# Nanobody variants against the minor tail protein

The target is the minor tail protein.

Target sequence: MGATSAHQIAICNAIAAAGNTIKPCSGDPGTGTNAANVIASTPASFNTTWPTATDGSGGDAGYAVSQGSAGTLQIPASAVVSHYAIFNGSTYLRGHALDTPITVGGSPVNIDITPKTRYKGGQ

Starting nanobody, numbered sequentially along the chain: QWQLVESGGGLVQAGGSLRLSCTASGFTFRLYLLGWYRQTAGNEREWVAFIGASGWTTYADSVKGRFTISRDNAKNTVYLQMNSLKPEDTAVYYCAAFVLRDGEWTFYWGQGTPVTVSS

Co-folded model of the target and the binder:
Amino acid sequence: MGATSAHQIAICNAIAAAGNTIKPCSGDPGTGTNAANVIASTPASFNTTWPTATDGSGGDAGYAVSQGSAGTLQIPASAVVSHYAIFNGSTYLRGHALDTPITVGGSPVNIDITPKTRYKGGQ
Amino acid sequence: QWQLVESGGGLVQAGGSLRLSCTASGFTFRLYLLGWYRQTAGNEREWVAFIGASGWTTYADSVKGRFTISRDNAKNTVYLQMNSLKPEDTAVYYCAAFVLRDGEWTFYWGQGTPVTVSS
């Protein structure tokens, strides 16, 4: 497909607009109806704001990217956060791996998640 | 299983109007958007318009102000109202569905409906 920047941006915006509720996960939340591996955090989730996608740079070169607003979640002791899941309300949509998993030690910790939606054409 | 069925193509004089329809059925995957592409002989398919699940719309520059995409969620149907048609709008118009299937973003395509705009 002839994918232009405008085309990729339109698709990225569609993916992002489907939902904005973020929950932390200890593994791949999967492709099923319900997200697997959701961590019981405090608060249980946050809502990101997806800006209009733009052309990515660096590691995102060639993609349209929407970088959502960061949110803070307190993760219980002894958990590993490797992914996050994206929801529309209570409806699970898709997951995303963190760049680097976070291993929580003996006490709960606050983490920030800055979620990202990206899309590259040519599919 | 799944189906995208286009209708409404035909022959029209420049300056005229057509309305294309596309009904999506049988999908068991999350539909993120529905839209329209078009293809002329010897060229790759060109994006025309998208409509998302939440109702937002976006258009290629070449059709802004002349084409309007809309949907009827109850009928799972998307429409493309094409006004002020030009000979360069002559193409086969394809309905497209953008889905997430088994962790992969995938386009599904209809059979196409030809549109000819005479000068």

None of these binders has been made or assayed, so every structure and outcome is a computed prediction.

## Trial 1: Positions 30 and 52

The binder's arginine 30 goes to isoleucine in CDR1, and glycine 52 to alanine in CDR2. Predicted affinity rises sharply, and the pair becomes the running best. Ile30 rests on target Leu93, as the arginine did, while Ala52 reaches target Ala14 where glycine had no stable partner. Binder Tyr37 also picks up target Met1. Both mutations put nonpolar side chains against nonpolar ones, a plausible benefit, but neither can be credited alone.

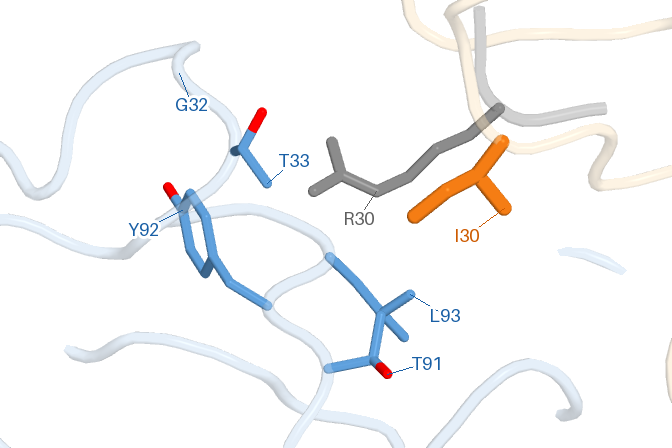
Arginine 30 (gray) to isoleucine (orange), with target Thr91, Tyr92 and Leu93 among the residues in blue. Throughout, dashed lines are the polar contacts of just the one model drawn; some don't hold up in repeat predictions, and the text doesn't count them.

## Trial 2: Position 107

In CDR3, phenylalanine 107 goes to valine, and the modelled interface deteriorates badly. The ring lies against target Met1 and Ile11, whereas valine only grazes target Tyr119. The binder shifts, moving its Tyr32 from target Ile15 and Ala18 to Leu93 and Arg94. Valine is hydrophobic too, but apparently too short to cover Ile11. Phe107 stays.

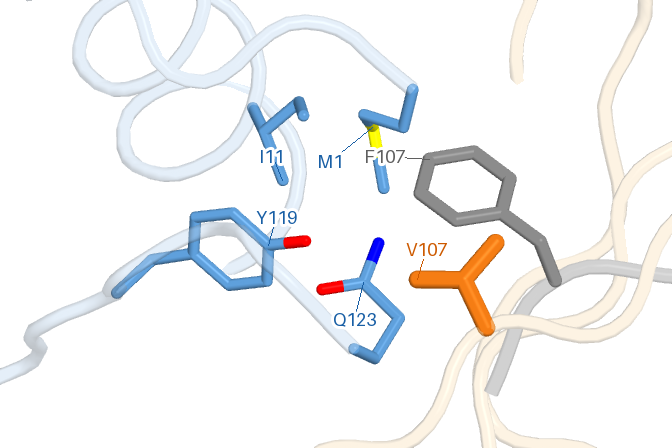
Phenylalanine 107 to valine, with target Met1, Ile11 and Tyr119.

## Trial 3: Positions 32 and 33

Mutating tyrosine 32 to asparagine and leucine 33 to histidine is predicted to be strongly deleterious. In the running best, these CDR1 residues cover a nonpolar helical face, Tyr32 on target Ile15 and Ala18, and Leu33 on target Ile11 and Ala14. Polar replacements probably suit that face poorly, but the variant cannot be placed reliably, so there are no new contacts to interpret. Neither mutation is kept.

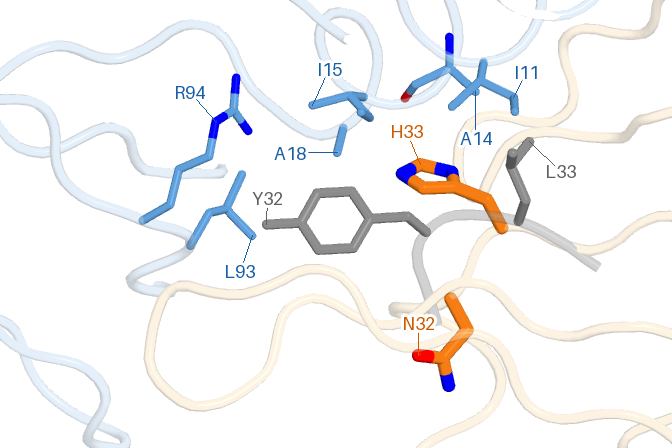
Tyrosine 32 to asparagine and leucine 33 to histidine, overlaid on the earlier pose beside target Ile11, Ala14, Ile15 and Ala18.

## Trial 4: Position 32

Tyrosine 32 to tryptophan underperforms in silico and is set aside. The larger ring keeps target Ile15 and Ala18 and extends over Leu93 and Arg94. Elsewhere, however, binder Tyr37, Ala52 and Leu100 lose target Met1, Ala14 and Arg94, respectively. The extra bulk seems to gain local packing at the expense of the overall fit.

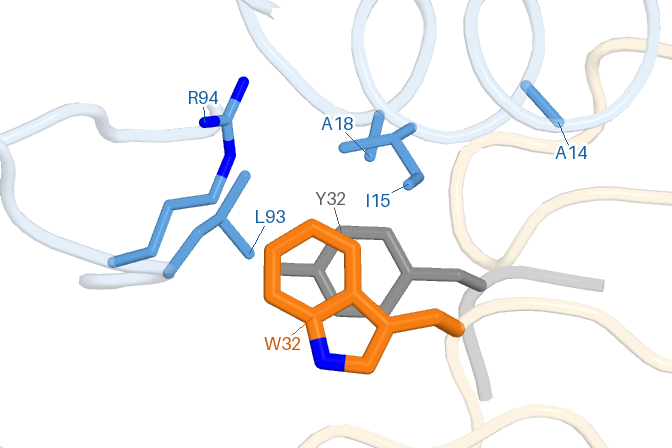
Tyrosine 32 to tryptophan, with target Ile15, Ala18, Leu93 and Arg94.

## Trial 5: Position 58

With threonine 58 mutated to isoleucine in CDR2, predicted affinity falls. Isoleucine settles against target Ala10, which threonine only brushes, but binder Tyr37, Phe50 and Ala52 come away from target Met1, His7 and Ala14, respectively. A larger side chain here may hold its neighbours off the target. Threonine is retained.

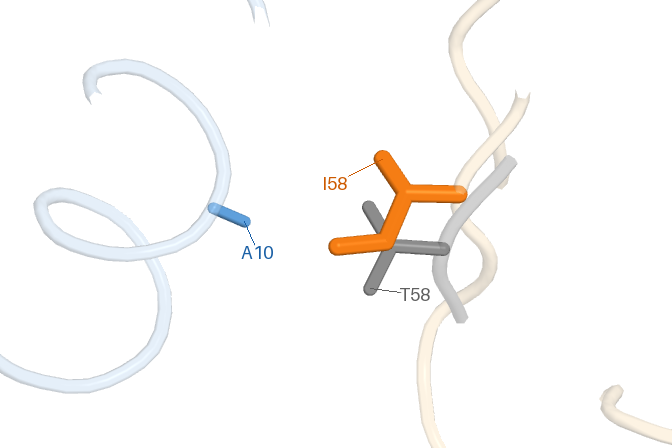
Threonine 58 to isoleucine, beside target Ala10.

## Trial 6: Position 54

Serine 54 to threonine, also in CDR2, is predicted to be roughly neutral. Either side chain just skims target Ala17, so the added methyl group appears to have little to bury or disturb. The running best keeps its serine.

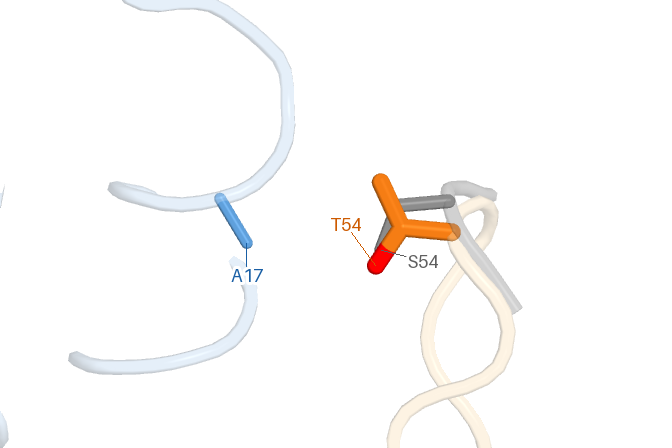
Serine 54 to threonine, beside target Ala17.

## Trial 7: Position 32

Tyrosine 32 goes to aspartate, and predicted affinity falls steeply. No dependable binding orientation emerges. The tyrosine ring covers target Ile15 and Ala18, where a short carboxylate would presumably have to shed water with no polar side chain to compensate. Tyr32 remains.

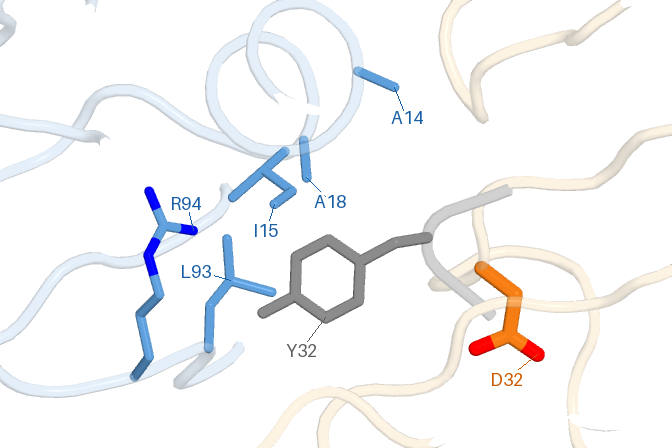
Tyrosine 32 to aspartate, overlaid on the earlier pose near target Ile15, Ala18, Leu93 and Arg94.

## Trial 8: Position 105

Changing tryptophan 105 to glycine in CDR3 makes the modelled interface deteriorate severely. The indole spans target Ile15 on the helix and Arg94 and Tyr119 on the strands, while glycine hardly reaches Tyr119. Binder Leu100 moves from target Arg94 to Ile15, which apparently cannot make up for the missing ring. The mutation is dropped.

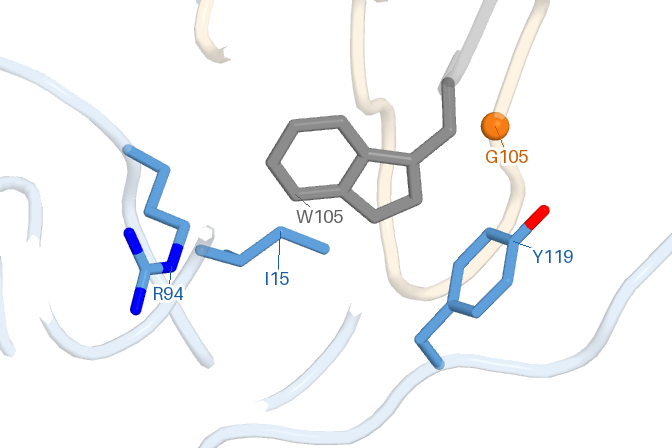
Tryptophan 105 to glycine, with target Ile15, Arg94 and Tyr119.

## Trial 9: Position 32

Tyrosine 32 to asparagine, now on its own, underperforms heavily in silico and is discarded. Again the binder has no trustworthy placement, so this mutation suffices for the kind of loss seen in trial 3. Since neutral asparagine fares poorly, as aspartate does, the likelier common cause is losing the ring over target Ile15 and Ala18, rather than charge alone.

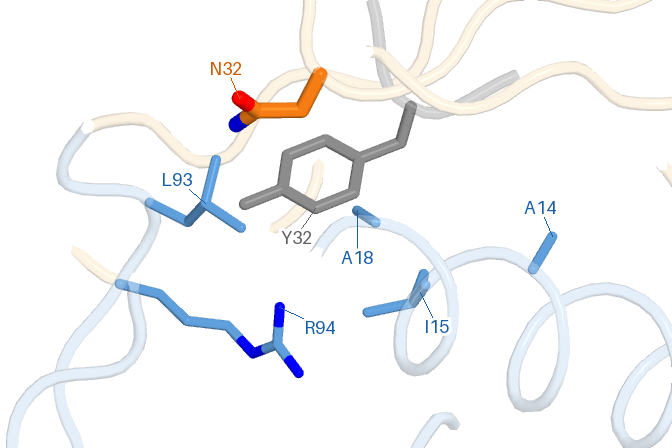
Tyrosine 32 to asparagine, with target Ala14, Ile15 and Ala18.

## Trial 10: Position 103

Glycine 103 goes to tyrosine in CDR3, and the modelled interface improves. Glycine scarcely meets target Thr31, but tyrosine lies against both Thr31 and Asp28 in that target loop and hydrogen-bonds to Asp28. A ring bearing a hydroxyl seems well matched to this polar patch, offering both surface and a donor. Tyr103 joins Ile30 and Ala52 in the running best.

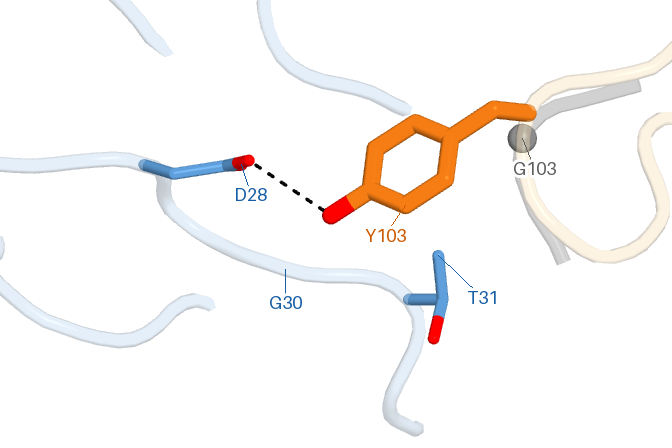
Glycine 103 to tyrosine, with target Asp28, Gly30 and Thr31.

## Trial 11: Position 100

Leucine 100 to aspartate, in CDR3, is predicted to be highly deleterious. Leucine leans on target Arg94; aspartate forms a salt bridge with it and also meets target Ile15. The binder shifts, gaining CDR2 contacts with target Ala17 and Ala18, while its Ile30 loses target Leu93 and its Tyr32 loses target Ile15 and Ala18. The ion pair probably cannot repay that disruption and the cost of a charge beside Ile15. Leu100 stays.

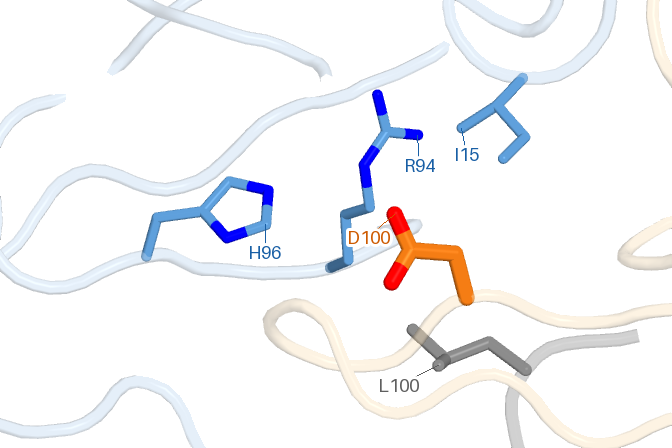
Leucine 100 to aspartate, with target Ile15, Arg94 and His96.

## Trial 12: Position 103

When tyrosine 103 is mutated to glutamine, predicted affinity falls a long way. Glutamine keeps target Thr31 but gives up the packing and hydrogen bond with Asp28. Binder Tyr32 also loses its hydrogen bond to the backbone of target Leu93, though binder Trp56 gains target Ala10. A flexible polar side chain seems no substitute for the rigid ring, which is retained.

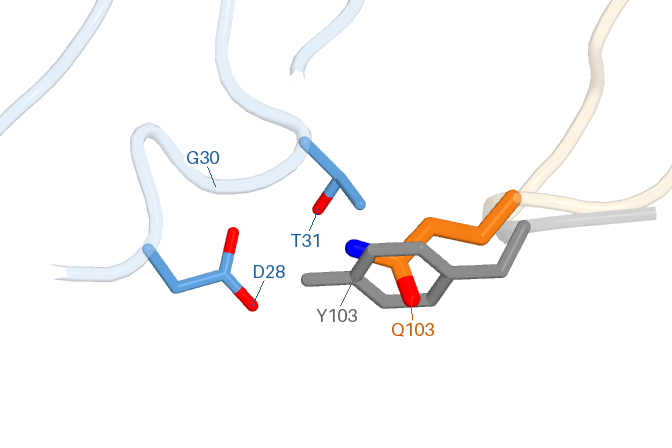
Tyrosine 103 to glutamine, with target Asp28, Gly30 and Thr31.

## Trial 13: Position 105

Tryptophan 105 to glycine, this time with Tyr103 present, again underperforms by a wide margin in silico. Packing against target Ile15, Arg94 and Tyr119 dwindles to a glancing touch on Tyr119. Binder Leu100 picks up Ile15, but Tyr103 lets go of target Asp28 and Thr31, suggesting that the ring at 105 also helps position CDR3. The running best is unchanged.

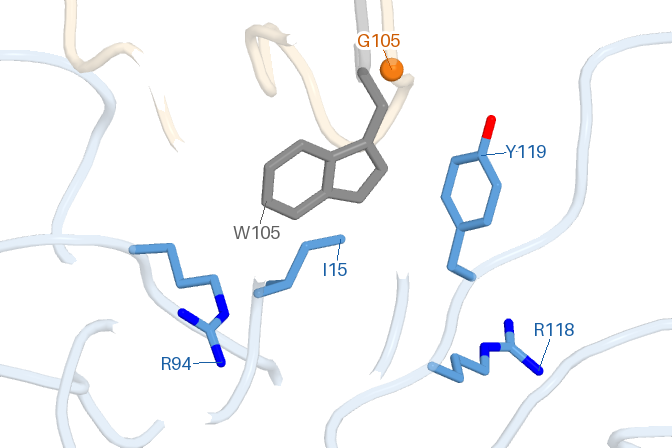
Tryptophan 105 to glycine, with target Ile15, Arg94, Arg118 and Tyr119.

## Trial 14: Positions 98 and 105

Phenylalanine 98 goes to arginine together with tryptophan 105 to phenylalanine. The pair is predicted to be severely deleterious and is not kept; no credible arrangement of the complex results. In the running best, binder Phe98 sits among target Ile11, Ile15 and Tyr119, probably a poor place for a charge, although this trial alone cannot apportion the loss.

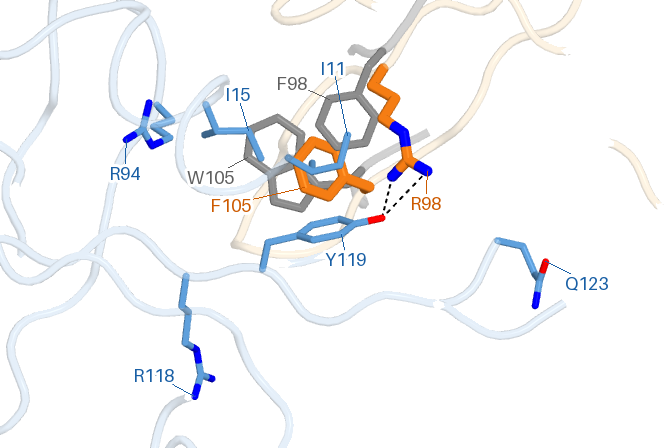
Phenylalanine 98 to arginine and tryptophan 105 to phenylalanine, with target Ile11, Ile15, Arg94 and Tyr119.

## Trial 15: Position 105

Tryptophan 105 to phenylalanine alone outperforms the running best in silico and takes its place. The smaller ring keeps target Ile15 and Tyr119 and trades Arg94 for Ile11. The binder reseats, with its Phe50, Ala52 and Trp56 gaining target Ala14, Ala18 and Ala17, respectively, while its Ile30 leaves target Leu93 and its Tyr32 leaves target Ile15 and Ala18. A compact aromatic may let CDR2 settle more closely along the helix. The result also points to Arg98 as the liability in trial 14.

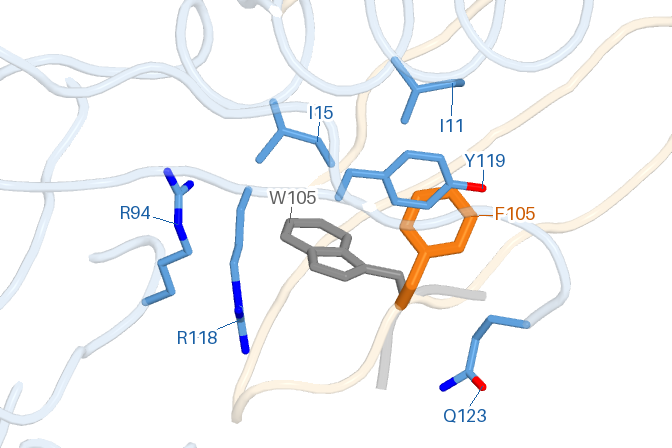
Tryptophan 105 to phenylalanine, with target Ile11, Ile15, Arg94 and Tyr119.

## Trial 16: Positions 100 and 105

Leucine 100 goes to arginine and phenylalanine 105 to alanine. Predicted affinity falls drastically, and the binder's placement becomes uncertain. Both original side chains cover target Ile15, with Leu100 also against target Arg94. Arginine could be repelled by Arg94, and alanine could leave a cavity, but the effects cannot be separated. Neither is carried forward.

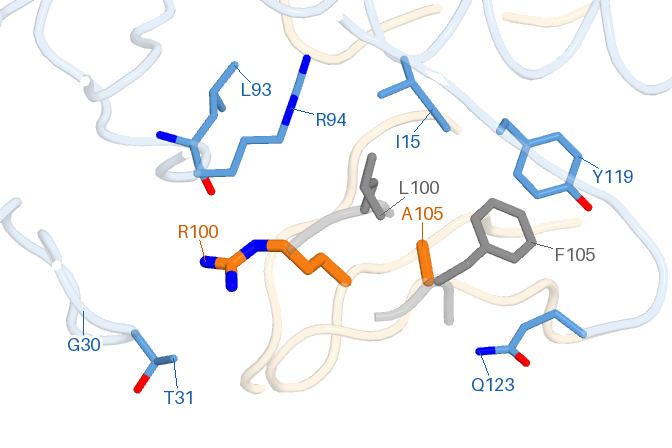
Leucine 100 to arginine and phenylalanine 105 to alanine, overlaid on the earlier pose near target Ile15, Arg94 and Tyr119.

## Trial 17: Positions 56 and 105

With tryptophan 56 mutated to serine and phenylalanine 105 to glycine, the modelled interface deteriorates greatly. Trp56 covers target Asn13, Ala14 and Ala17, and Phe105 covers target Ile11, Ile15 and Tyr119; neither replacement holds a lasting contact. The binder moves, and although its Tyr32 regains target Ile15 and Ala18, its Arg101 loses hydrogen bonds to the backbone of target Gly32 and Tyr92. Lost aromatic surface is the likely cause, with each ring's share unknown. Both rings stay.

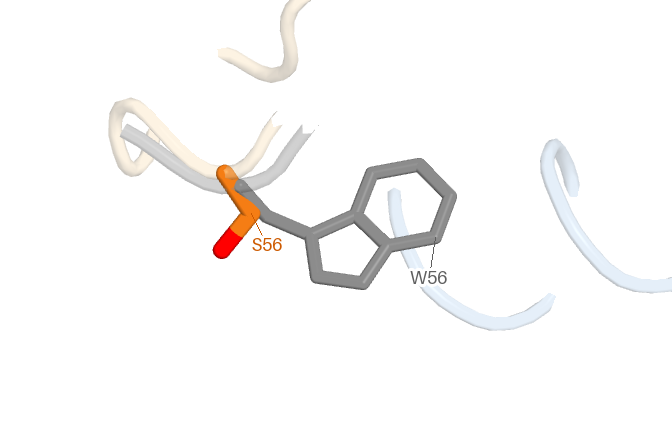
Tryptophan 56 to serine, with the old binder overlaid on the new pose and no target residue near enough to draw.

## Trial 18: Position 103

Mutating tyrosine 103 back to glycine is predicted to be deleterious. In the pose adopted with Phe105, the tyrosine rests on target His96 and hydrogen-bonds to the backbone of target Ala97, whereas glycine finds no consistent partner. Tyrosine thus appears useful in both poses, despite different neighbours, and is kept.

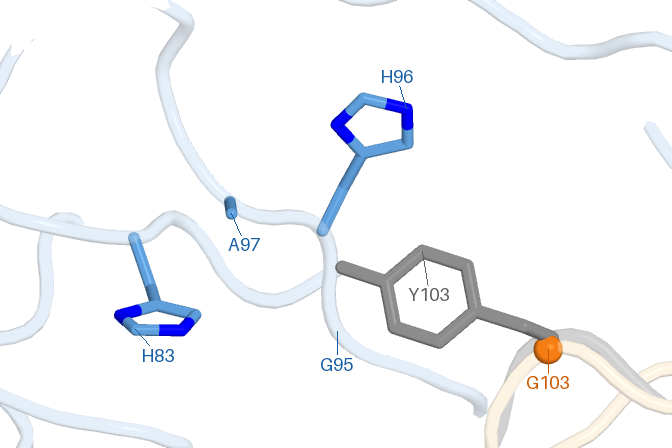
Tyrosine 103 to glycine, with target His83, Gly95, His96 and Ala97.

## The overall best design

The best design comes from trial 15 and far outperforms the start in silico. It carries arginine 30 to isoleucine, glycine 52 to alanine, glycine 103 to tyrosine and tryptophan 105 to phenylalanine, and its interface is modelled with confidence.

Final sequence: QWQLVESGGGLVQAGGSLRLSCTASGFTFILYLLGWYRQTAGNEREWVAFIAASGWTTYADSVKGRFTISRDNAKNTVYLQMNSLKPEDTAVYYCAAFVLRDYEFTFYWGQGTPVTVSS

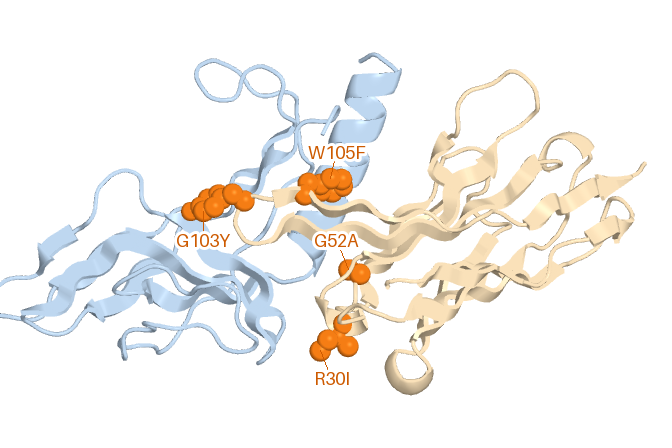
The whole final complex, with the target pale blue, the binder pale orange and side chains that differ from the start as orange spheres.

## What this target wants from a binder

The predictions favor well-fitted hydrophobic cover over the target helix, especially Ile11, Ala14 and Ile15. Binder Leu33, Phe50, Trp56, Phe98, Leu100 and Phe105 supply it, with the small Ala52 against target Ala18. Position 105 calls for a ring, preferably phenylalanine over tryptophan. The binder's framework residues Tyr37 and Trp47 hold target His7, though neither is varied.

Around that core, the models favor hydrogen bonds to the target backbone: from binder Ser54 to Ala17, from binder Arg101 to Thr31, Gly32, Tyr92 and Leu93, and from binder Tyr103 to Ala97. At 103, tyrosine is preferred to glycine or glutamine. Binder Tyr32 and Phe107 beat every replacement tried in the earlier pose, although they, like Ile30, are not among the final pose's main contacts.

The predictions disfavor stripping away interface rings, putting charge at binder positions 32, 98 or 100, and adding bulk at 32 or 58. A new contact, even a salt bridge, has to be weighed against what the rest of the modelled interface gives up.